# A minibinder against the histidine-bearing helix of an IS66 transposase

A histidine stood out on one helical face of the target, an IS66 family transposase from Lacrimispora. Its ring, able both to pack and to form hydrogen bonds, lay beside a strip of nonpolar side chains that ran toward a cluster of charges. A minibinder of 69 residues was modelled against this face. All structures and binding effects described here were computed, and none was measured.

Target sequence: MAKERSDDLKVAGCWSHARRRFAEIVKASEKNGPSTPGQKVAAEAVKRIAAIYHVDHMYEKSSDEERLDHRKNSVKPLVDAYFEWVKEYASKTGLDKSSKLAGALNYSLHQKQFLRVFLEDPEIPLDNNDAERSVR

Starting binder sequence: SEEPERIIAYFPAIIEFMRLARLLGSDRISDLADRAFDALEEWHESGEAKEEFERLFREAIEEIRKALQ

This is the structural model for those sequences.
């Protein structure tokens, strides 16, 4: 019997894709005056993702052990806060479920297990879609 | 010459300000947090805007303090 392997171990989520869903909503408002409540929610999501990126990148050149420790102690709290925030907004009764905002929130929730993979593997980059990601 | 670790530590604080702005229903705190975030990113990435960030951060703390009274 061959060794058991999870086919999902090599699938890591892309935070750039999660961010882009919100950034497109924010960009649509910049020409037309004051932001709508939904665009303000999208802008906050972009900043929350940016904070995760900034904190994670501080140790990008550190040893694997130091980088993993940093991810568990400093990055994980921001990631957990992000998903709690996303869950709150996705469940609001006033949210138009057909809106781009609802789609962006639900993308993150549906991809949560993949977006969190980097927290346990120091070799997985947060936001790199290029040829070096997830081909291991 | 600030330690990168000290600059980076402000990002969680600004995220907390955004949460508090939502909880308190305060557009002013939200605006200060958004502007502070932008200044923090500029300071972190280019070394510019440190004094602007520090002013906005202090203003956000004061507005939160007022709202909690």
């Amino acid at each position: 019997m061959a060794k058991e392997r999870s086919d999902d171990l090599k699938v890591a989520g892309c935070w750039s894709h999660a961010r882009r869903r919100f950034a497109e909503i924010v960009k649509a408002s910049e020409k037309n005056g004051p932001s709508t409540p939904g665009q303000k929610v999208a802008a906050e999501a972009v900043k929350r993702i940016a904070a995760i990126y900034h904190v994670d990148h501080m140790y990008e050149k550190s040893s694997d052990e130091e980088r993993l420790d940093h991810r568990k102690n400093s990055v994980k709290p921001l990631v957990d806060a992000y998903f709690e925030w996303v869950k709150e907004y996705a469940s609001k009764t006033g949210l138009d479920k057909s809106s781009k905002l609802a789609g962006a929130l639900n993308y993150s929730l549906h991809q949560k297990q993949f977006l969190r993979v980097f927290l346990e593997d120091p070799e997985i980059p947060l936001d790199n879609n290029d040829a070096e990601r997830s081909v291991r | 010459s600030e330690e990168p670790e000290r600059i980076i530590a402000y990002f969680p604080a600004i995220i907390e300000f955004m949460r508090l702005a939502r909880l308190l229903g305060s557009d002013r705190i939200s605006d200060l947090a958004d502007r502070a975030f932008d200044a923090l990113e500029e300071w972190h990435e280019s070394g510019e805007a440190k004094e602007e960030f520090e002013r906005l951060f202090r203003e956000a703390i004061e507005e939160i303090r007022k709202a909690l009274q």

Binder helix 1 followed the strip from target M58 to the charged cluster around target E44, R48 and E88. Helix 2 lay alongside it, over target K47, A50, A51 and the histidine, H54. Each candidate was made from the best design so far, called the reference, and compared with it.

## The two ends of the site

The first candidate swapped E to L at position 5 and R to K at position 19, both in helix 1. Binder E5 had rested on target M58, while R19 had only grazed target R48. The pair was predicted to destabilize the complex severely. No reliable bound arrangement emerged, so contacts could not explain the loss or assign it to either swap.

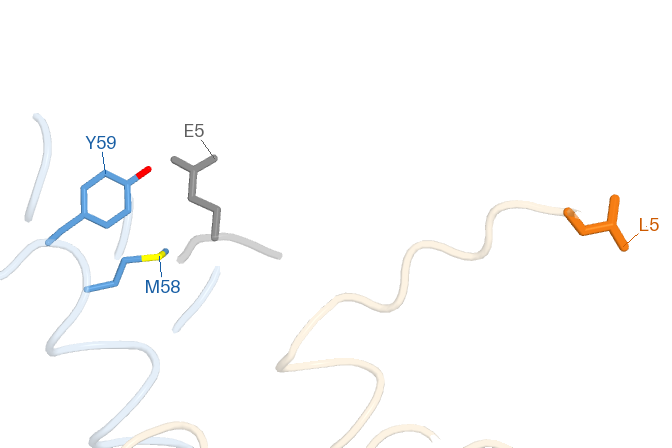
E to L at position 5, overlaid on the reference near target M58 and Y59, with the old side chain gray, the new one orange and target residues blue. The close-ups each come from a single predicted structure, whose polar contacts are dashed; the description keeps to bonds found in a majority of the models.

At the charged end, R to I at position 22 came with D to S at position 38. Binder R22 had formed salt bridges with target E44 and E88 and leaned on Y89, close to the like charge of target R48. Binder D38 had paired with target K47. This candidate was predicted to bind more weakly. I22 settled against target V41, and S38 had no lasting partner. New salt bridges, from binder R19 to target E88 and binder D27 to target K40, apparently did not make up for the combined change.

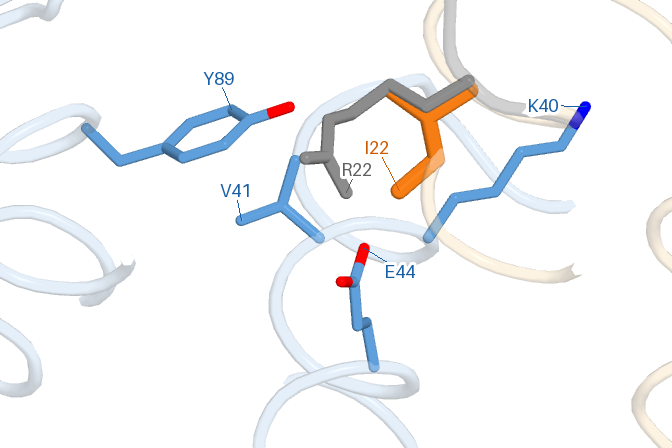
R to I at position 22, with target K40, V41, E44 and Y89.

At the opposite end, P to Y at position 4 was combined with H to V at position 44. Binder P4 had brushed target M58, and binder H44, in helix 2, had lain against target H54. The result was far less likely to bind, by the model, and could not be placed with confidence. Losing the contact between the histidines or adding a bulky ring to helix 1 could each have contributed.

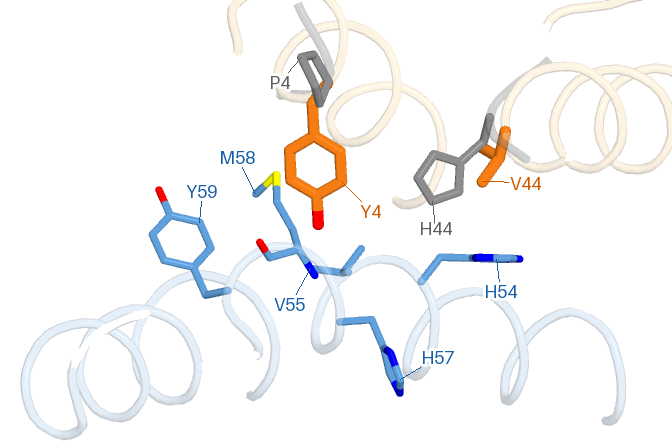
P to Y at position 4 and H to V at position 44, overlaid on the reference near target H54, H57, M58 and Y59.

## The middle of helix 1

A single swap, P to D at position 12, replaced a binder residue that had sat against target L78. It was predicted to be strongly deleterious, and the model found no dependable pose. A carboxylate is costly to strip of water, and a leucine neighbor probably offered nothing in return.

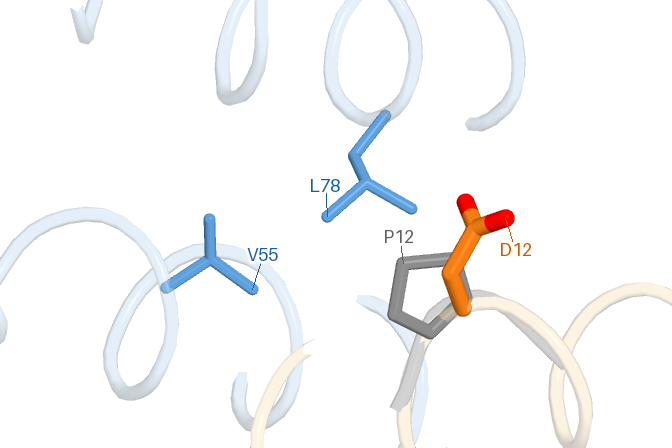
P to D at position 12, overlaid on the reference beside target V55 and L78.

One turn along, I to Q at position 15 changed a side chain that had nestled against target R48 and A51. The candidate was predicted to bind much more weakly. Its placement was too uncertain to read, but a polar amide plausibly made a poor partner for the alanine methyl group and the hydrocarbon stem of the arginine.

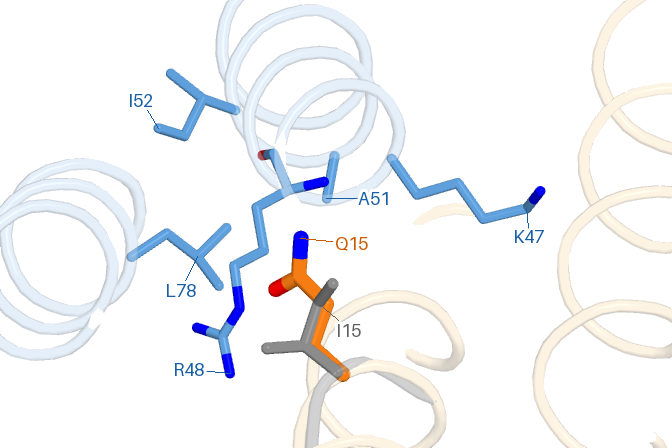
I to Q at position 15, overlaid on the reference among target R48, A51, I52 and L78.

F to Y at position 11 added a hydroxyl to the binder ring that had covered target A51 and H54. This swap was predicted to stabilize the complex, and the candidate became the reference. Y11 touched the same residues, so the contacts did not explain the gain. The hydroxyl may have suited the partly polar surroundings of the histidine, although no new hydrogen bond was seen.

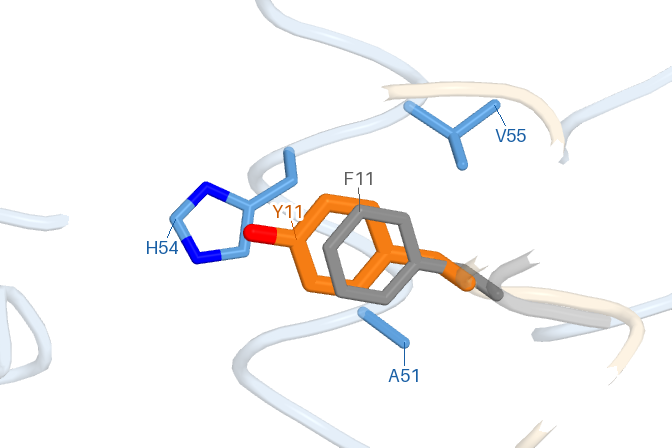
F to Y at position 11, with target A51, H54 and V55.

## Both helices along the central strip

With Y11 carried forward, the next candidate swapped F to Q at position 37 and D to L at position 38, in helix 2. Binder F37 had spanned target K47, A50 and A51, and D38 had formed a salt bridge with that lysine. Together the swaps were predicted to be highly deleterious. The binder took up a different pose, in which neither new residue kept hold of the target. Removing aromatic packing and a charge pair at once probably unseated helix 2, though their shares could not be separated.

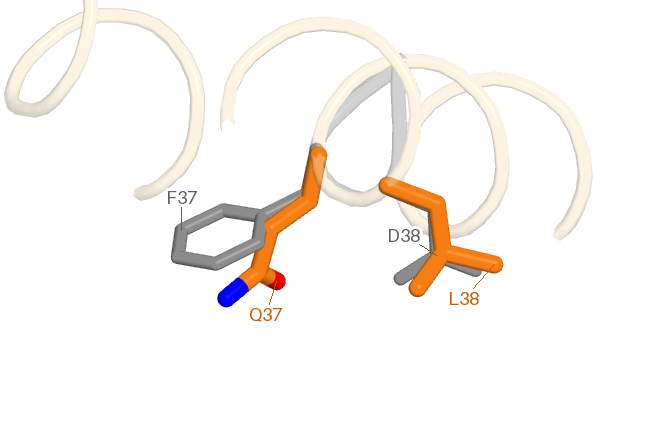
F to Q at position 37 and D to L at position 38, with no target residue near enough to be drawn.

E to R at position 41 reversed the charge of a binder residue that had both pressed against target H54 and hydrogen-bonded to it. By the model, this candidate was less likely to bind. R41 only skimmed target V135, and binder F37 came away from target A50 and A51. The glutamate's link to the histidine may therefore have helped seat the neighboring turn of helix 2.

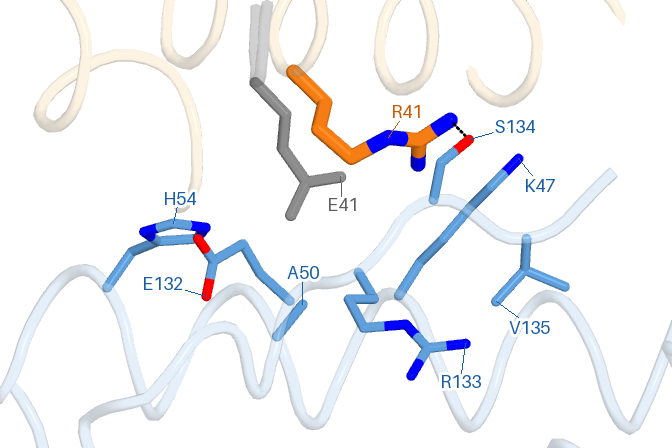
E to R at position 41, with target K47, A50, H54 and V135.

Back in helix 1, I to D at position 15 replaced a side chain that, in this reference, touched target R48, A51 and L78. A large destabilization was predicted, with no trustworthy pose. Although the target arginine offered a possible charge partner, aspartate fared as glutamine had, suggesting that this spot called for nonpolar surface.

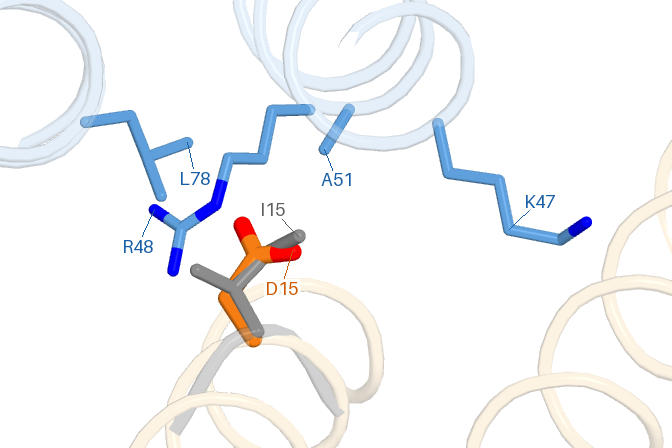
I to D at position 15, overlaid on the reference among target K47, R48, A51 and L78.

## The methionine edge and the nonpolar surface beside it

E to R at position 5 was paired with H to Y at position 44. Binder E5 had lain on target M58, and binder H44 on target H54. Much weaker binding was predicted. The pose shifted, and neither new side chain found a steady partner. Binder I8 also lost target H54, while F37 lost target A50 and A51. One or both larger residues seemed to have disturbed the seating of the two helices.

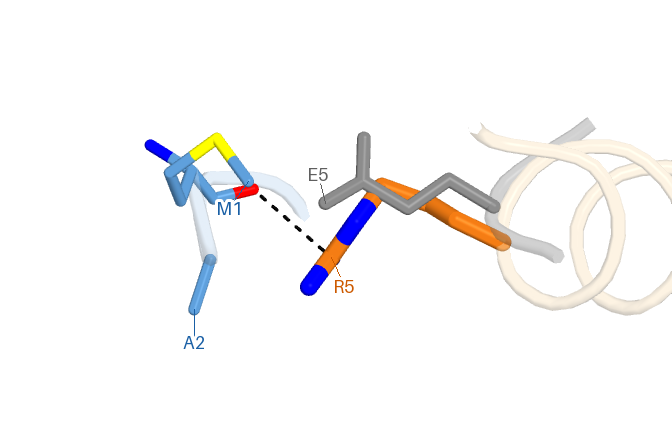
E to R at position 5, with target M1 and A2.

P to I at position 12 altered the binder's contact with target L78 again. The swap was predicted to be neutral and was not kept. I12 still met the leucine. Binder I7 gained target M58 and Y11 gained target V55, while I8 traded target H54 for H70. Set beside the aspartate result, this suggested that nonpolar character mattered more here than the proline ring itself.

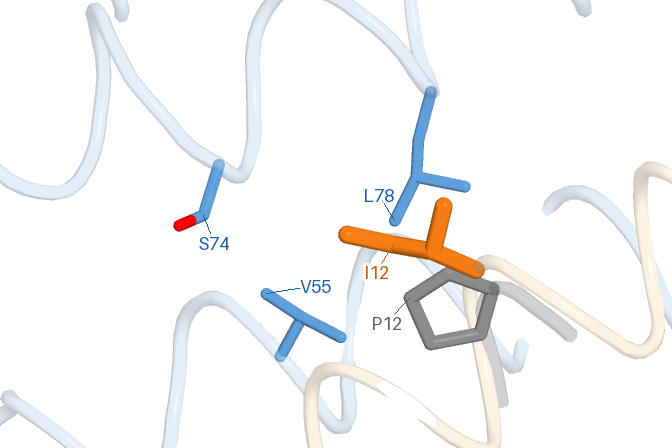
P to I at position 12, with target V55, S74 and L78.

Another candidate combined E to D at position 5 with F to L at position 37. Binder E5 had reached target M58, and F37 had covered target K47, A50 and A51. The model made it far less likely to bind and gave it no clear placement. Each swap preserved chemical class while shortening the side chain, so reach or shape may have mattered at one or both positions.

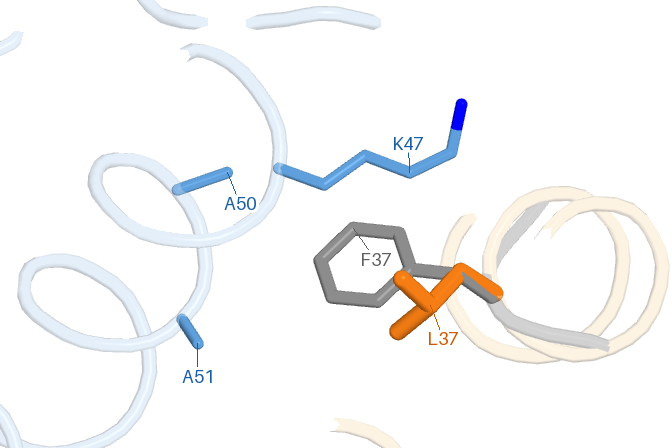
F to L at position 37, overlaid on the reference beside target K47, A50 and A51.

## The charged rim

R to D at position 22 reversed a binder charge. In this reference, R22 had paired with target E88 and rested on Y89, with the positive target R48 close by. The predicted effect was neutral, and arginine stayed. D22 formed a hydrogen bond with target W85 but sat near the like charge of target E44. This mixed patch seemed to offer either charge both a partner and a penalty. The earlier loss with I22 and S38 therefore probably reflected more than the removal of arginine.

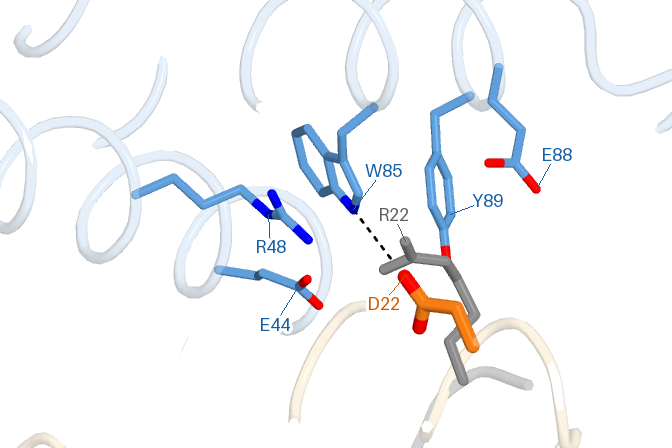
R to D at position 22, with target E44, R48, W85, E88 and Y89.

## Around the histidine and the flanks

E to A at position 41 cut away the binder carboxylate that had hydrogen-bonded to target H54. This was predicted to destabilize the complex greatly. A41 made only glancing contact with target H54 and S134, and binder I8 also lost the histidine. Together with the arginine result, this suggested that the position needed glutamate's reach and its ability to accept a hydrogen bond.

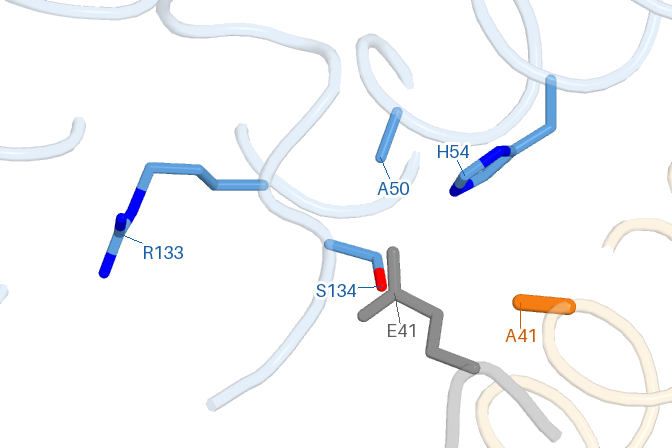
E to A at position 41, with target A50, H54, R133 and S134.

I to W at position 8 arrived with I to V at position 15. Binder I8 had fitted among target H54, V55 and M58, and I15 among target R48, A51 and L78. The candidate was predicted to bind far more weakly. W8 retained only target M58 and V15 only target L78, although binder H44 gained a hydrogen bond to target H54. An oversized indole, an undersized valine or the two together could have spoiled the fit.

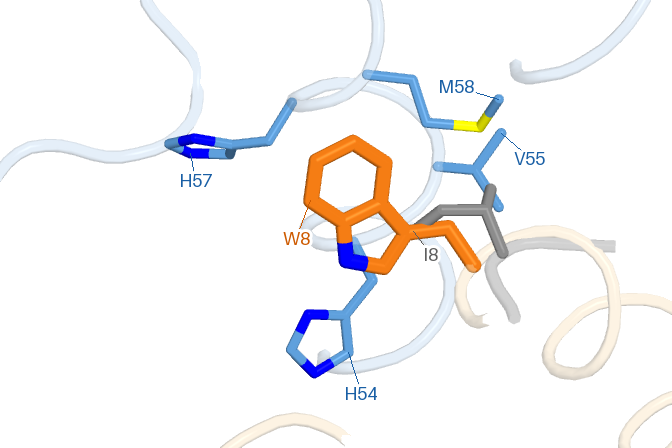
I to W at position 8, with target H54, V55, H57 and M58.

P to M at position 4 and D to S at position 34 changed the flanks of the interface. Binder P4 had no persistent target contact in this reference, and D34 had just brushed target K47. The pair was predicted to be beneficial, and both swaps joined Y11 in the new reference. M4 lightly touched target M58, S34 still grazed target K47, and binder P12 lost target L78. These contacts did not account for the gain, and neither swap could be credited alone.

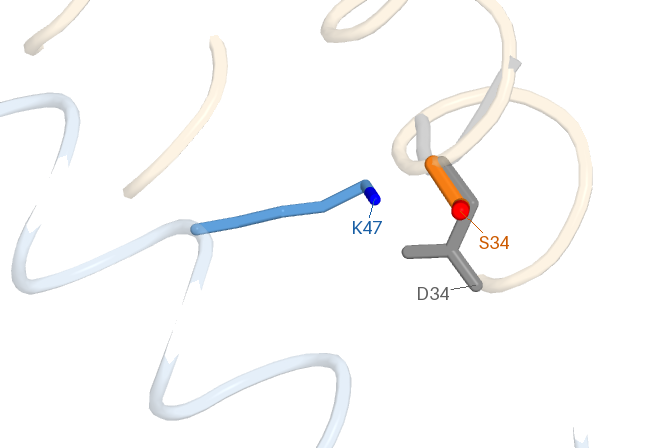
D to S at position 34, with target K47.

On that background, H to D at position 44 removed the binder ring that had leaned on target H54. The swap was predicted to be severely deleterious. D44 had no stable contact with the target. Binder M4 and I7 settled on target M58, with M4 also reaching Y59, but binder E5 lost target M58 and I15 lost target A51 and L78. Every candidate that replaced H44 had fared badly, and this single swap suggested that its ring helped position the whole binder.

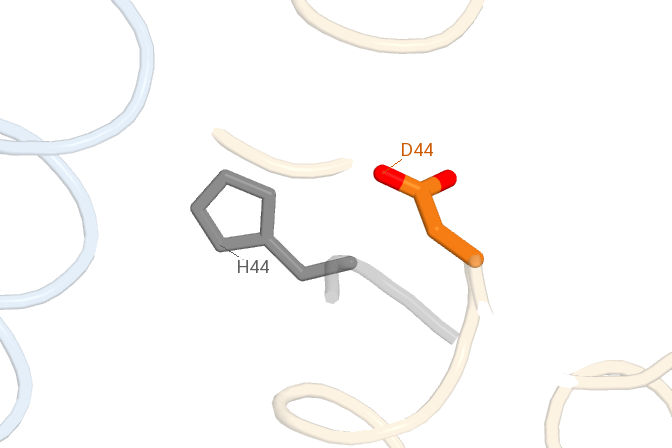
H to D at position 44, with no target residue within drawing distance.

## Where the strip meets the charges

I to V at position 15 was then made alone, trimming the binder side chain that had touched target R48, A51 and L78. Predicted binding was about unchanged, and isoleucine was retained. V15 kept only target L78, while binder D38 gained a backbone hydrogen bond with target R136. A smaller nonpolar residue apparently sufficed where polar ones had not. This pointed to W8 as the likelier cause of the earlier double swap's loss, although the reference had since changed.

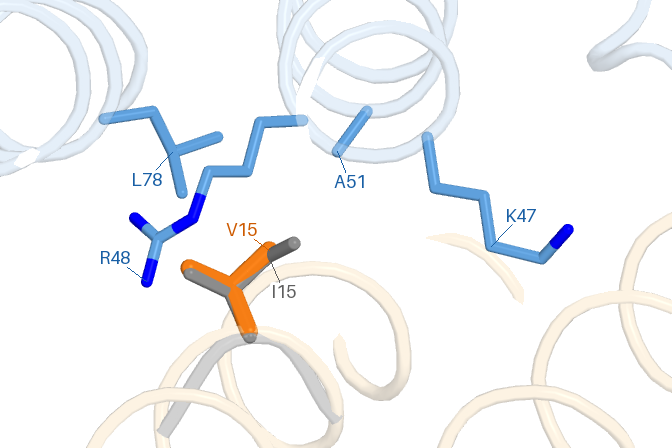
I to V at position 15, with target K47, R48, A51 and L78.

M to D at position 18 replaced a flexible binder side chain that had stretched along target E44 and K47. The candidate was much less likely to bind, by the model. D18 formed a salt bridge with target R48 but also pressed against the like-charged target E44, and binder P12 regained target L78. Repulsion and the lost packing against the lysine probably outweighed the new charge pair.

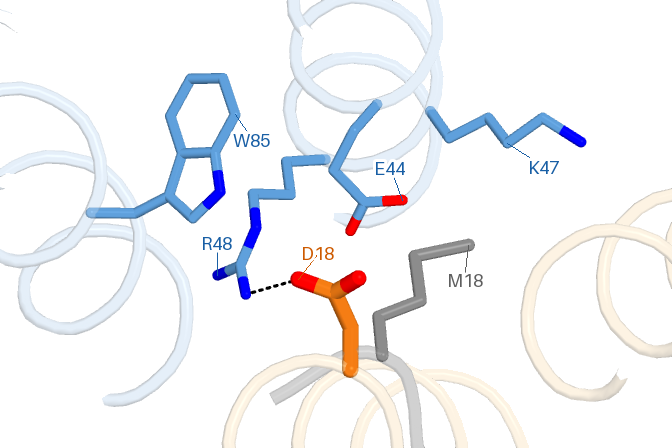
M to D at position 18, with target E44, K47, R48 and W85.

## The whole interface

The best design carried P to M at position 4, F to Y at position 11 and D to S at position 34. It was predicted to bind much more tightly than the starting binder, and its interface was modelled with confidence.

Final binder sequence: SEEMERIIAYYPAIIEFMRLARLLGSDRISDLASRAFDALEEWHESGEAKEEFERLFREAIEEIRKALQ

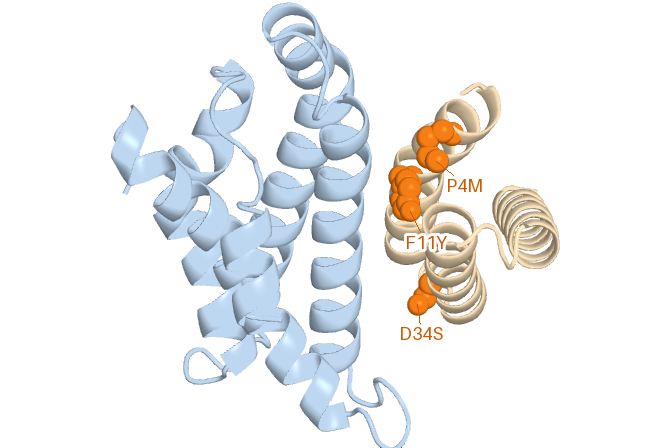
The whole final complex, with the target pale blue, the binder pale orange and the side chains that differ from the start as orange spheres.

On binder helix 1, the predictions favored a largely nonpolar face. I8 lay against target H54, V55 and M58, tyrosine at position 11 covered target A51 and H54, and M18 ran along target E44 and K47. Position 12 accepted proline or isoleucine, and position 15 isoleucine or valine. On helix 2, they favored keeping binder E41 and H44 around target H54. Binder F37 over the target alanines, D38 beside target K47 and E5 on target M58 also looked worth preserving, though each was changed only alongside another swap. Binder M4 and S34 were favored as a pair, and position 22 tolerated either charge.

The predictions argued against aspartate at binder positions 12, 15, 18 and 44, glutamine at 15, alanine or arginine at 41, and probably tryptophan at 8. Overall, they favored covering the nonpolar strip with well-sized side chains and keeping the histidine's partners in place.